# Editing a nanobody against a cold shock domain

The surface this binder covers is a sheet of beta strands bearing aromatic and charged side chains, bordered by loops and a short helix. It belongs to a cold shock domain-containing protein from the Terrabacteria group. The binder is a 126-residue nanobody.

Target sequence: MARGKIKRIFAERGYGFIRLEDNSEVFFHRSSVKDTAFESLAEGQEVEVQVQSAARGPRASEVKPVQEQSRT

Starting nanobody: QVQLQESGGGLVQAGGSLRLSCAASGSTSSIDYSGWYRQAPGKEREFVAGIDSDGITDYADSVKGRFTISRDNAKNTVYLQMNSLKPEDTAVYYCAVLKIEYDGRTGLYIGQKDYWGQGTQVTVSS

Backbone model:
């Protein structure tokens, strides 16, 4: 699992993008969101991400919130 | 740059089936995600089903087990097979596609474009 912050959410479309700690960015769809509702996610929120290769670039296969922690 | 045309809607009795088609034309070679959405009168548009460029599918809980999304890349067409239809499925159904733009040098995300069809009416009578 990688760590990242949600860069953009397109709530009406059901997808978004996450900026990872290695400065890469990955696409995620609401179906990959675990442990919370997609609608509860916000831009800037820290998440844990399982990244998978895809034909047009990396994407998240799992996205879940980082509970009660912040990284400093 | 991408034009979408839905077809296959209509009136059907509860328990029946319909197959929706979404034909894409124009710049179709780099579609990252295709989906079906619906809007019933007085409600917000909601996600129904989607399929990504690797063929991974997803469905709203309300349609799981009844609806199936599929894609024919040779025809640039996305389908929604709707079985066991209920009056609650009555809505205008839209197809939409997403193209993600990446920087050709770095591979980083730089933007996206959404394209939508005009919609097709599905009416399920009791």
């Amino acid at each position: 699992m990688a760590r990242g912050k949600i860069k953009r959410i397109f709530a009406e479309r059901g997808y978004g993008f996450i900026r990872l700690e290695d400065n890469s960015e990955v696409f995620f769809h609401r179906s990959s969101v675990k442990d919370t509702a997609f609608e509860s996610l916000a831009e800037g929120q820290e998440v844990e991400v399982q990244v998978q290769s895809a034909a047009r670039g990396p994407r998240a296969s799992e996205v879940k919130p980082v509970q009660e922690q912040s990284r400093t | 740059q991408v034009q979408l045309q839905e077809s296959g809607g209509g009136l059907v009795q509860a328990g029946g089936s319909l197959r929706l088609s979404c034909a894409a034309s124009g710049s179709t070679s780099s579609i990252d995600y295709s989906g079906w959405y619906r809007q019933a009168p007085g409600k917000e548009r909601e996600f129904v089903a989607g399929i990504d460029s690797d063929g991974i599918t997803d469905y709203a809980d309300s349609v799981k087990g009844r609806f199936t999304i599929s894609r024919d890349n040779a025809k640039n067409t996305v389908y929604l097979q709707m079985n066991s239809l209920k009056p609650e499925d009555t809505a205008v159904y839209y197809c939409a596609v997403l193209k993600i733009e990446y920087d050709g040098r770095t591979g980083l995300y730089i933007g996206q474009k959404d394209y939508w069809g005009q919609g097709t009416q599905v009416t399920v009578s009791s």

Every structure and outcome here comes from computer prediction, not from measurement. Residues are numbered sequentially along each chain, without an antibody numbering scheme. Each step edits the working design, the best so far. At first this is the starting nanobody, which cannot be placed reliably on the target.

## Step 1: I100Q

Assuming the I100Q variant were built, would it beat the working design?

Result: Probably not; it is predicted to fall short. A polar amide replaces a hydrophobic side chain in CDR3. Neither version docks convincingly, so contacts cannot explain the drop.

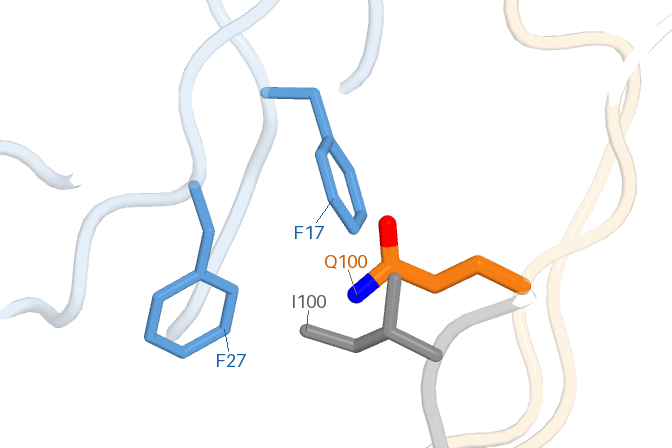
I100Q near the target's Phe17 and Phe27, with the old side chain gray, the new one orange and target residues blue. Only one of the repeated predictions is pictured each time, with dashes for its possible hydrogen bonds; the description keeps to bonds found in a majority of the models.

## Step 2: D52S + L98P + D114L

Tighter or looser binding after D52S + L98P + D114L?

Result: Looser, by prediction. CDR2 and CDR3 each lose an acid, and proline constrains the CDR3 backbone. Placement stays uncertain, and no single edit can be blamed.

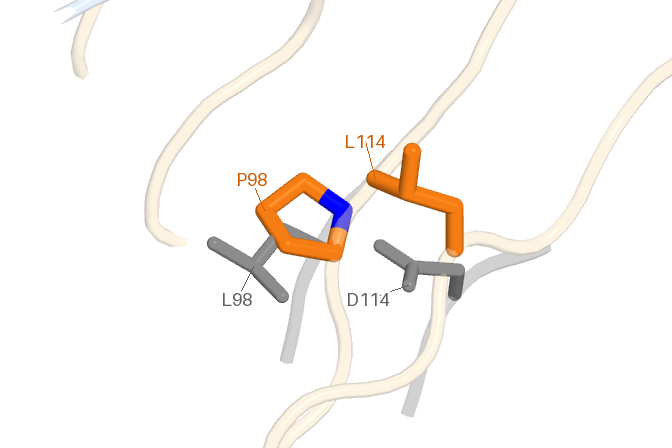
L98P and D114L, with the old binder overlaid on the new pose and no target residue close enough to draw.

## Step 3: D58W

What does D58W do to binding?

Result: Predicted binding suffers. A bulky aromatic ring replaces a small CDR2 acid. Without a dependable complex, lost charge and added size cannot be told apart.

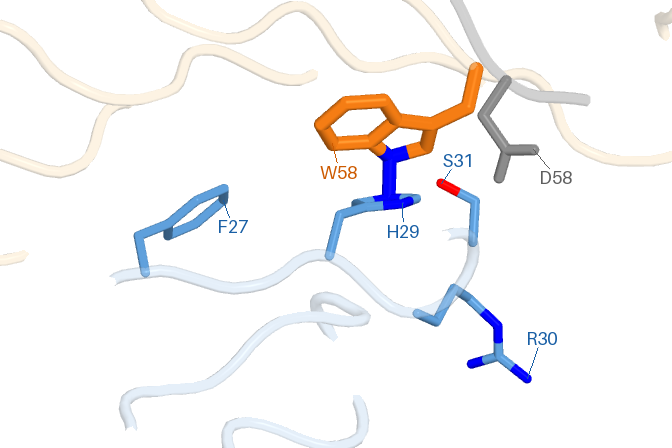
D58W near the target's Phe27, His29, Arg30 and Ser31.

## Step 4: D32E

Were the binder to carry D32E, how would it fare?

Result: Likely on par with the working design, which stays. This CDR1 edit keeps the negative charge and lengthens its reach, but the binding geometry remains unresolved.

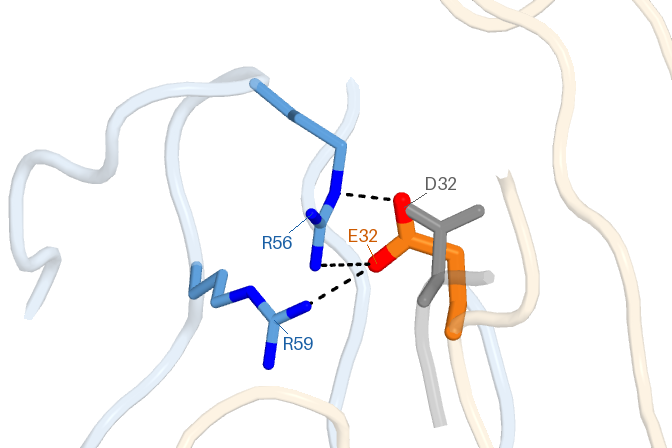
D32E near the target's Arg56 and Arg59.

## Step 5: Y33F

Would a Y33F variant outdo the working design?

Result: Probably not; the two are predicted to be even. The CDR1 ring loses its hydroxyl, and the nanobody still finds no trustworthy position.

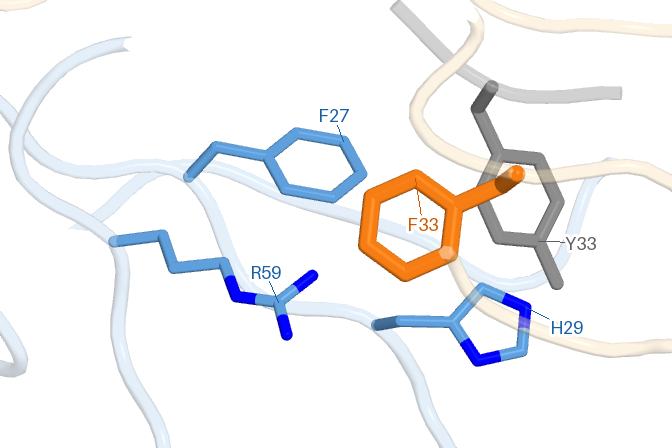
Y33F near the target's Phe27, His29 and Arg59.

## Step 6: L98M + R105Y + L108R

Does L98M + R105Y + L108R tighten or loosen binding?

Result: Neither, really, in the prediction. CDR3 gains a flexible methionine, and its positive charge shifts from position 105 to 108. Docking remains doubtful, and an even outcome could conceal opposing effects.

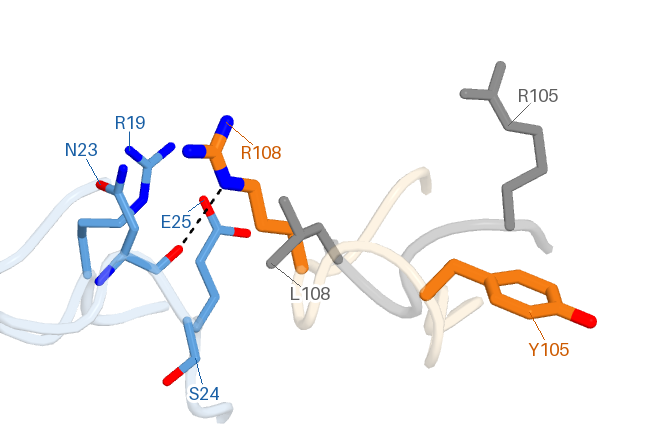
L108R and R105Y near the target's Arg19, Asn23, Ser24 and Glu25.

## Step 7: D114N

How would you characterise the effect of D114N?

Result: Unfavourable; computed binding weakens. This CDR3 edit removes a charge while keeping nearly the same shape. The charge may therefore matter, though neither model is firm enough to identify a partner.

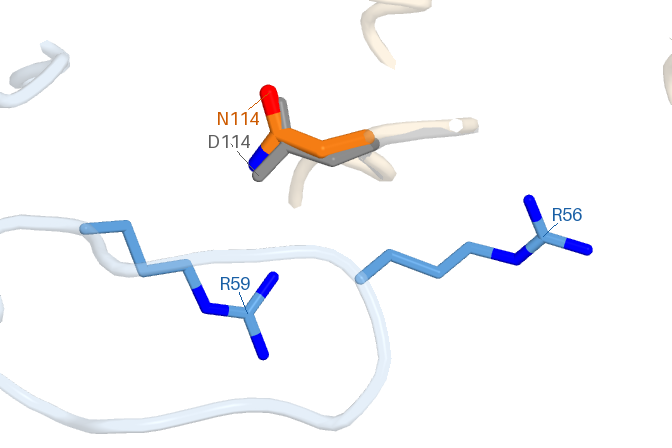
D114N near the target's Arg56 and Arg59, with the old binder overlaid on the new pose.

## Step 8: S30V

With S30V, how would the binder compare with the working design?

Result: It is expected to be about level. A small hydrophobic group replaces a CDR1 hydroxyl, and the complex is no better defined.

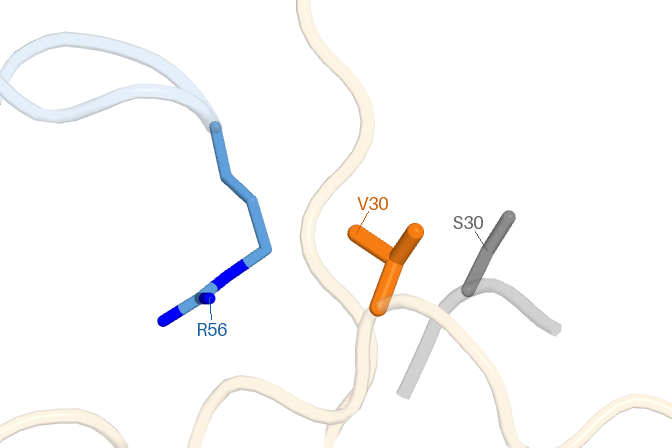
S30V near the target's Arg56.

## Step 9: Y33N + L108Y

If built, would Y33N + L108Y beat the working design?

Result: Probably not; the prediction is a tie. Contacts do emerge: Asn33 in CDR1 rests against the target's Phe27, and Tyr108 in CDR3 against its Ser24. They bring no clear advantage, so the starting nanobody stays.

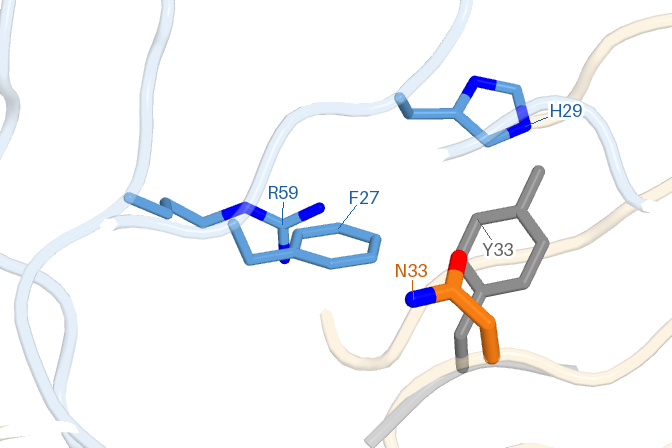
Y33N near the target's Phe27, His29 and Arg59.

## Step 10: L108R

Tighter or looser after L108R alone?

Result: Tighter, as modelled, and this becomes the working design. The nanobody now has a defined position. Its Arg108 lies against the target's Arg19 and Glu25 and hydrogen-bonds to the backbone of the target's Asn23.

A long side chain with a hydrogen-bonding tip appears to suit this spot, despite the like charge on the target's Arg19. The same edit came with no gain in step 6, suggesting that its companions there offset it.

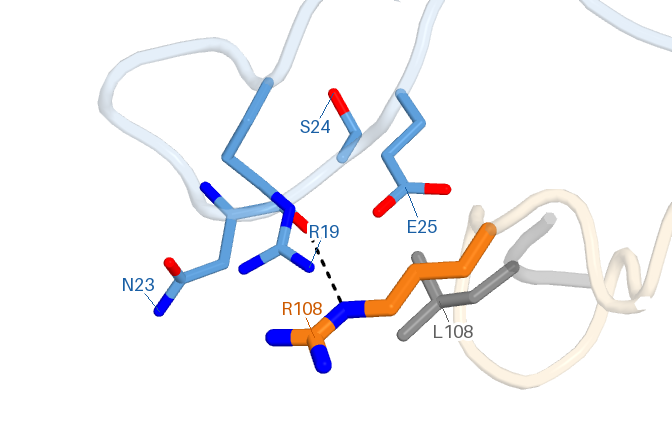
L108R near the target's Arg19, Asn23, Ser24 and Glu25.

## Step 11: S30W + A96Y + Y102W

What is the effect of S30W + A96Y + Y102W?

Result: Strongly unfavourable; predicted binding falls sharply. In the working design, Ser30 grazes the target's Arg56, Ala96 makes no lasting target contact, and Tyr102 in CDR3 covers the target's Arg56, Gly57 and Pro58.

With all three enlarged, reliable docking disappears. Crowding is a plausible cause, but it cannot be traced to one position.

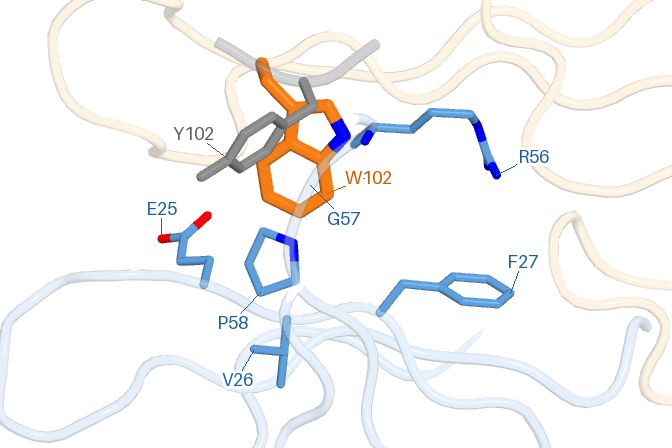
Y102W near the target's Glu25 to Phe27 and Arg56 to Pro58.

## Step 12: G107K + Y109F

Were the binder to carry G107K + Y109F, how would it fare?

Result: Far better, by prediction, and both CDR3 edits are carried forward. Lys107 keeps glycine's backbone-to-backbone hydrogen bond with the target's Glu25 and adds contact with its Ser24.

Phe109 occupies the same site as tyrosine, among the target's Phe17, Glu25, Val26, Phe27, Gly57 and Pro58. It keeps a backbone hydrogen bond to that Glu25 but gives up the hydroxyl's bonds to the Gly57 and Pro58 backbone. Meanwhile, the binder's Ser30 and Ile100 gain backbone hydrogen bonds to the target's Arg56, and its Ile31 loses one.

A plain ring may suit this largely nonpolar site, although the gain belongs to the pair.

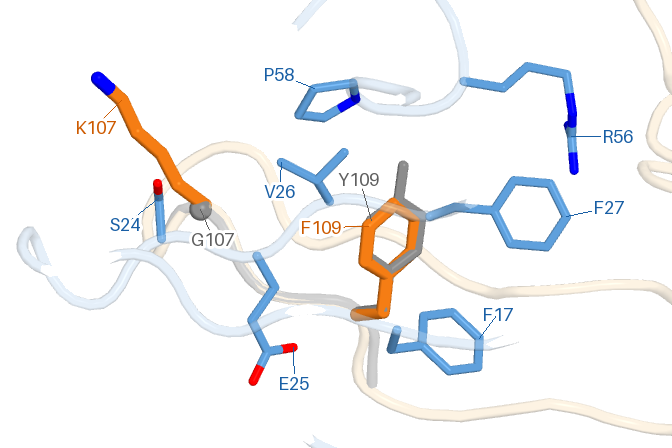
Y109F and G107K near the target's Phe17, Ser24, Glu25, Phe27 and Pro58.

## Step 13: L98I + R108L + F109Y

Would L98I + R108L + F109Y improve on the working design?

Result: No; it is predicted to fall far short. Leu98 touches the target's Tyr15 and Phe27, whereas isoleucine reaches only Tyr15. Leu108 retains the target's Glu25 but loses its Arg19 and Asn23. Tyr109 hydrogen-bonds to the target's Pro58 backbone, yet no longer nestles against Gly57 and Pro58.

The binder's Ile100 and Tyr102 also lose interactions with the target's Arg56. CDR3 seems to loosen at several points, and any of the edits could contribute.

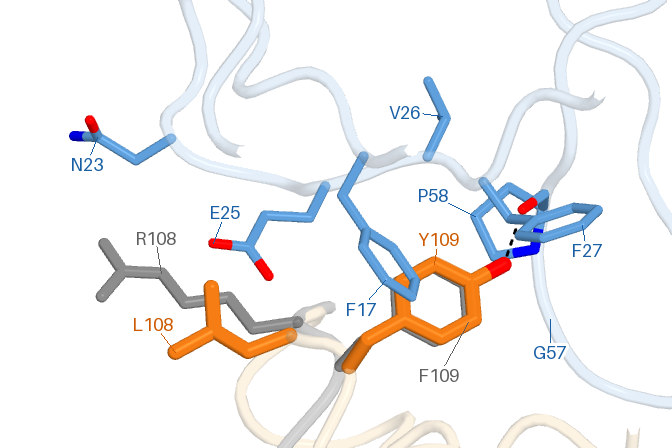
F109Y and R108L near the target's Phe17, Asn23, Glu25, Phe27 and Pro58.

## Step 14: R108Y

Tighter or looser binding after R108Y?

Result: Much looser, as computed. Tyrosine only brushes the target's Glu25, losing arginine's contact with its Arg19 and the hydrogen bond to its Asn23. Elsewhere, contacts vanish between the binder's Asp52, Tyr102 and Lys107 and the target's His29, Pro58 and Ser24, respectively.

A new salt bridge from the binder's Asp52 to the target's Arg59 does not compensate. Arginine's reach and hydrogen bonding probably outweigh the nearby repulsion.

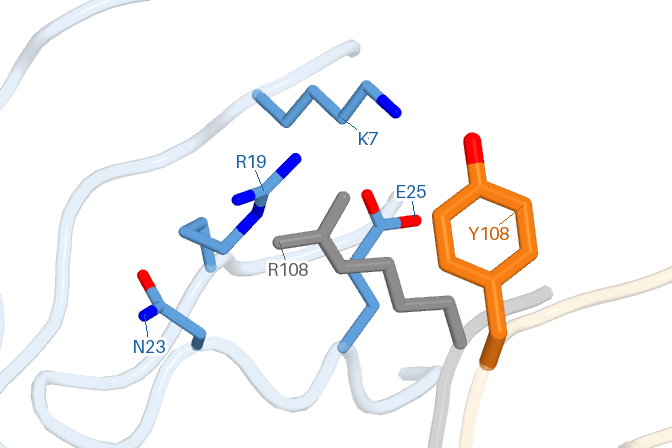
R108Y near the target's Lys7, Arg19, Asn23 and Glu25.

## Step 15: Y33L + Q112L

How does Y33L + Q112L affect binding?

Result: Unfavourably; modelled binding weakens. Leu33 keeps tyrosine's contact with the target's His29 and adds its Tyr15. In CDR3, Gln112 touches the target's Phe10, and leucine also reaches its Tyr15 and Phe17.

However, the binder loses hydrogen bonds from Asp114 to the target's Tyr15 and from the Ile100 backbone to the target's Arg56. Its Asp52 also leaves the target's His29. The added hydrophobic contact apparently fails to repay these losses.

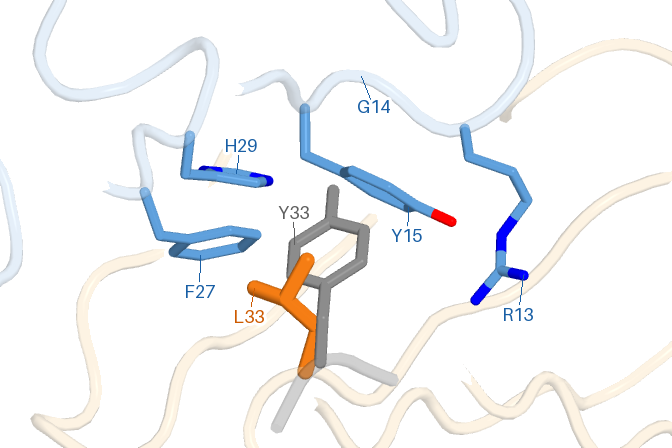
Y33L near the target's Arg13, Tyr15, Phe27 and His29.

## Step 16: S29E + L98P

Carrying S29E + L98P, how would the binder fare?

Result: Likely far worse than the working design, the prediction says. Position 29 in CDR1 has no persistent target contact before or after. Pro98 keeps leucine's contact with the target's Tyr15 but loses its Phe27, as isoleucine did. The binder's Asp52 leaves the target's His29, while its Gln112 picks up the target's Phe17.

Proline's short reach and rigid backbone are the likelier cause, though the edit is not isolated.

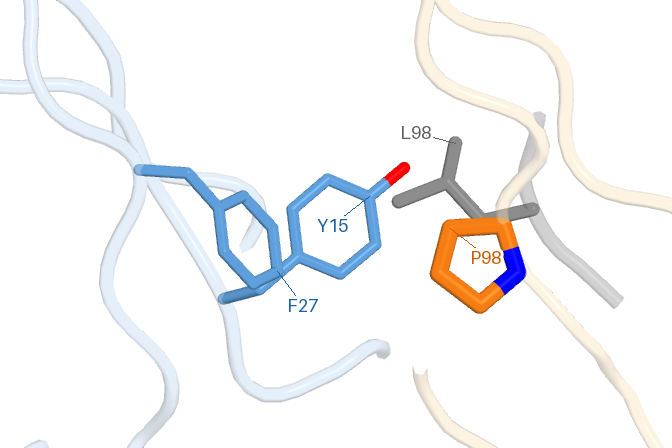
L98P near the target's Tyr15 and Phe27.

## Step 17: Y33A + I51S + I56R

Assuming Y33A + I51S + I56R were built, would it beat the working design?

Result: Most likely, yes, by a large predicted margin, and all three edits are kept. Ala33 still touches the target's His29 without tyrosine's ring. In CDR2, Ser51 just reaches that histidine, where isoleucine had no regular contact.

The binder's Ile56 only skimmed the target's His29 and Ser31. Arginine in its place hydrogen-bonds to the target's Gln52 and lies against its Ser61. This new polar link may help, as may the smaller side chains, but their shares are unknown.

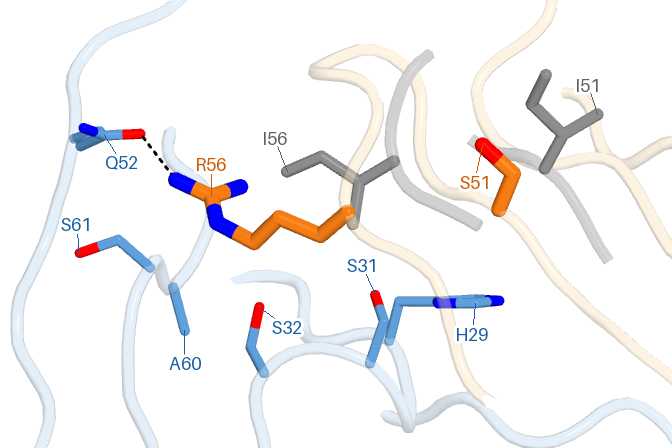
I56R and I51S near the target's His29, Ser31, Gln52 and Ser61.

## Step 18: F109L

Tighter or looser after F109L?

Result: Looser, by prediction, so phenylalanine stays. Leucine keeps the contacts with the target's Phe17, Glu25, Val26 and Phe27, including the backbone hydrogen bond, but misses its Gly57 and Pro58. The binder's Tyr102 loses the target's Arg56, while its Gln112 gains the target's Phe17.

Hydrophobicity alone seems insufficient: the ring spans from the target's strands to the neighbouring loop.

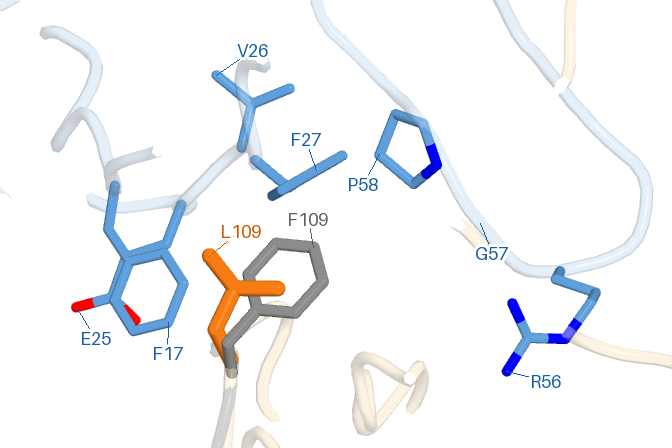
F109L near the target's Phe17, Glu25 to Phe27 and Arg56 to Pro58.

## The resulting design

The best design comes from step 17 and carries Y33A + I51S + I56R + G107K + L108R + Y109F. It is predicted to bind far better than the start, with a confidently modelled interface.

Final sequence: QVQLQESGGGLVQAGGSLRLSCAASGSTSSIDASGWYRQAPGKEREFVAGSDSDGRTDYADSVKGRFTISRDNAKNTVYLQMNSLKPEDTAVYYCAVLKIEYDGRTKRFIGQKDYWGQGTQVTVSS

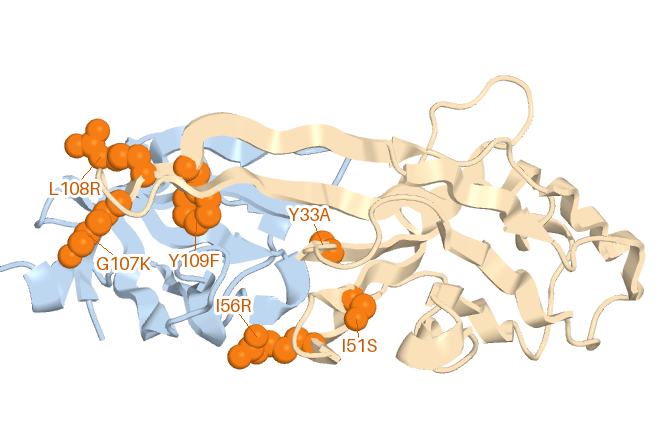
The whole final complex, with the target pale blue, the binder pale orange and side chains changed from the start as orange spheres.

## What this target wants

The predictions favour a CDR3 that covers the target's aromatic face with well-fitted hydrophobic side chains. The binder's Leu98 meets the target's Tyr15 and Phe27, its Ile100 meets Phe17 and Phe27, and its Phe109 bridges those phenylalanines to the target's Gly57 and Pro58. Arginine at binder position 108 has the clearest single-edit support, while the backbones of Lys107 and Phe109 hold the target's Glu25.

Around this centre, the model favours complementary charges. The binder's Asp32 pairs with the target's Arg56 and Arg59, its Asp58 with the target's Arg30, and its Asp114 with the target's Arg13. Framework Arg45 pairs with the target's Glu12. Small side chains at binder positions 33 and 51 and arginine at 56 are favoured as a set.

The predictions argue against tyrosine replacing the binder's Arg108 and leucine replacing its Phe109. Less certainly, they discourage losing the acids at 58 and 114, putting glutamine at 100, replacing Leu98 with proline or isoleucine, or enlarging 30, 96 and 102 together. Extra hydrophobic contact is not expected to help when it comes at the cost of established hydrogen bonds.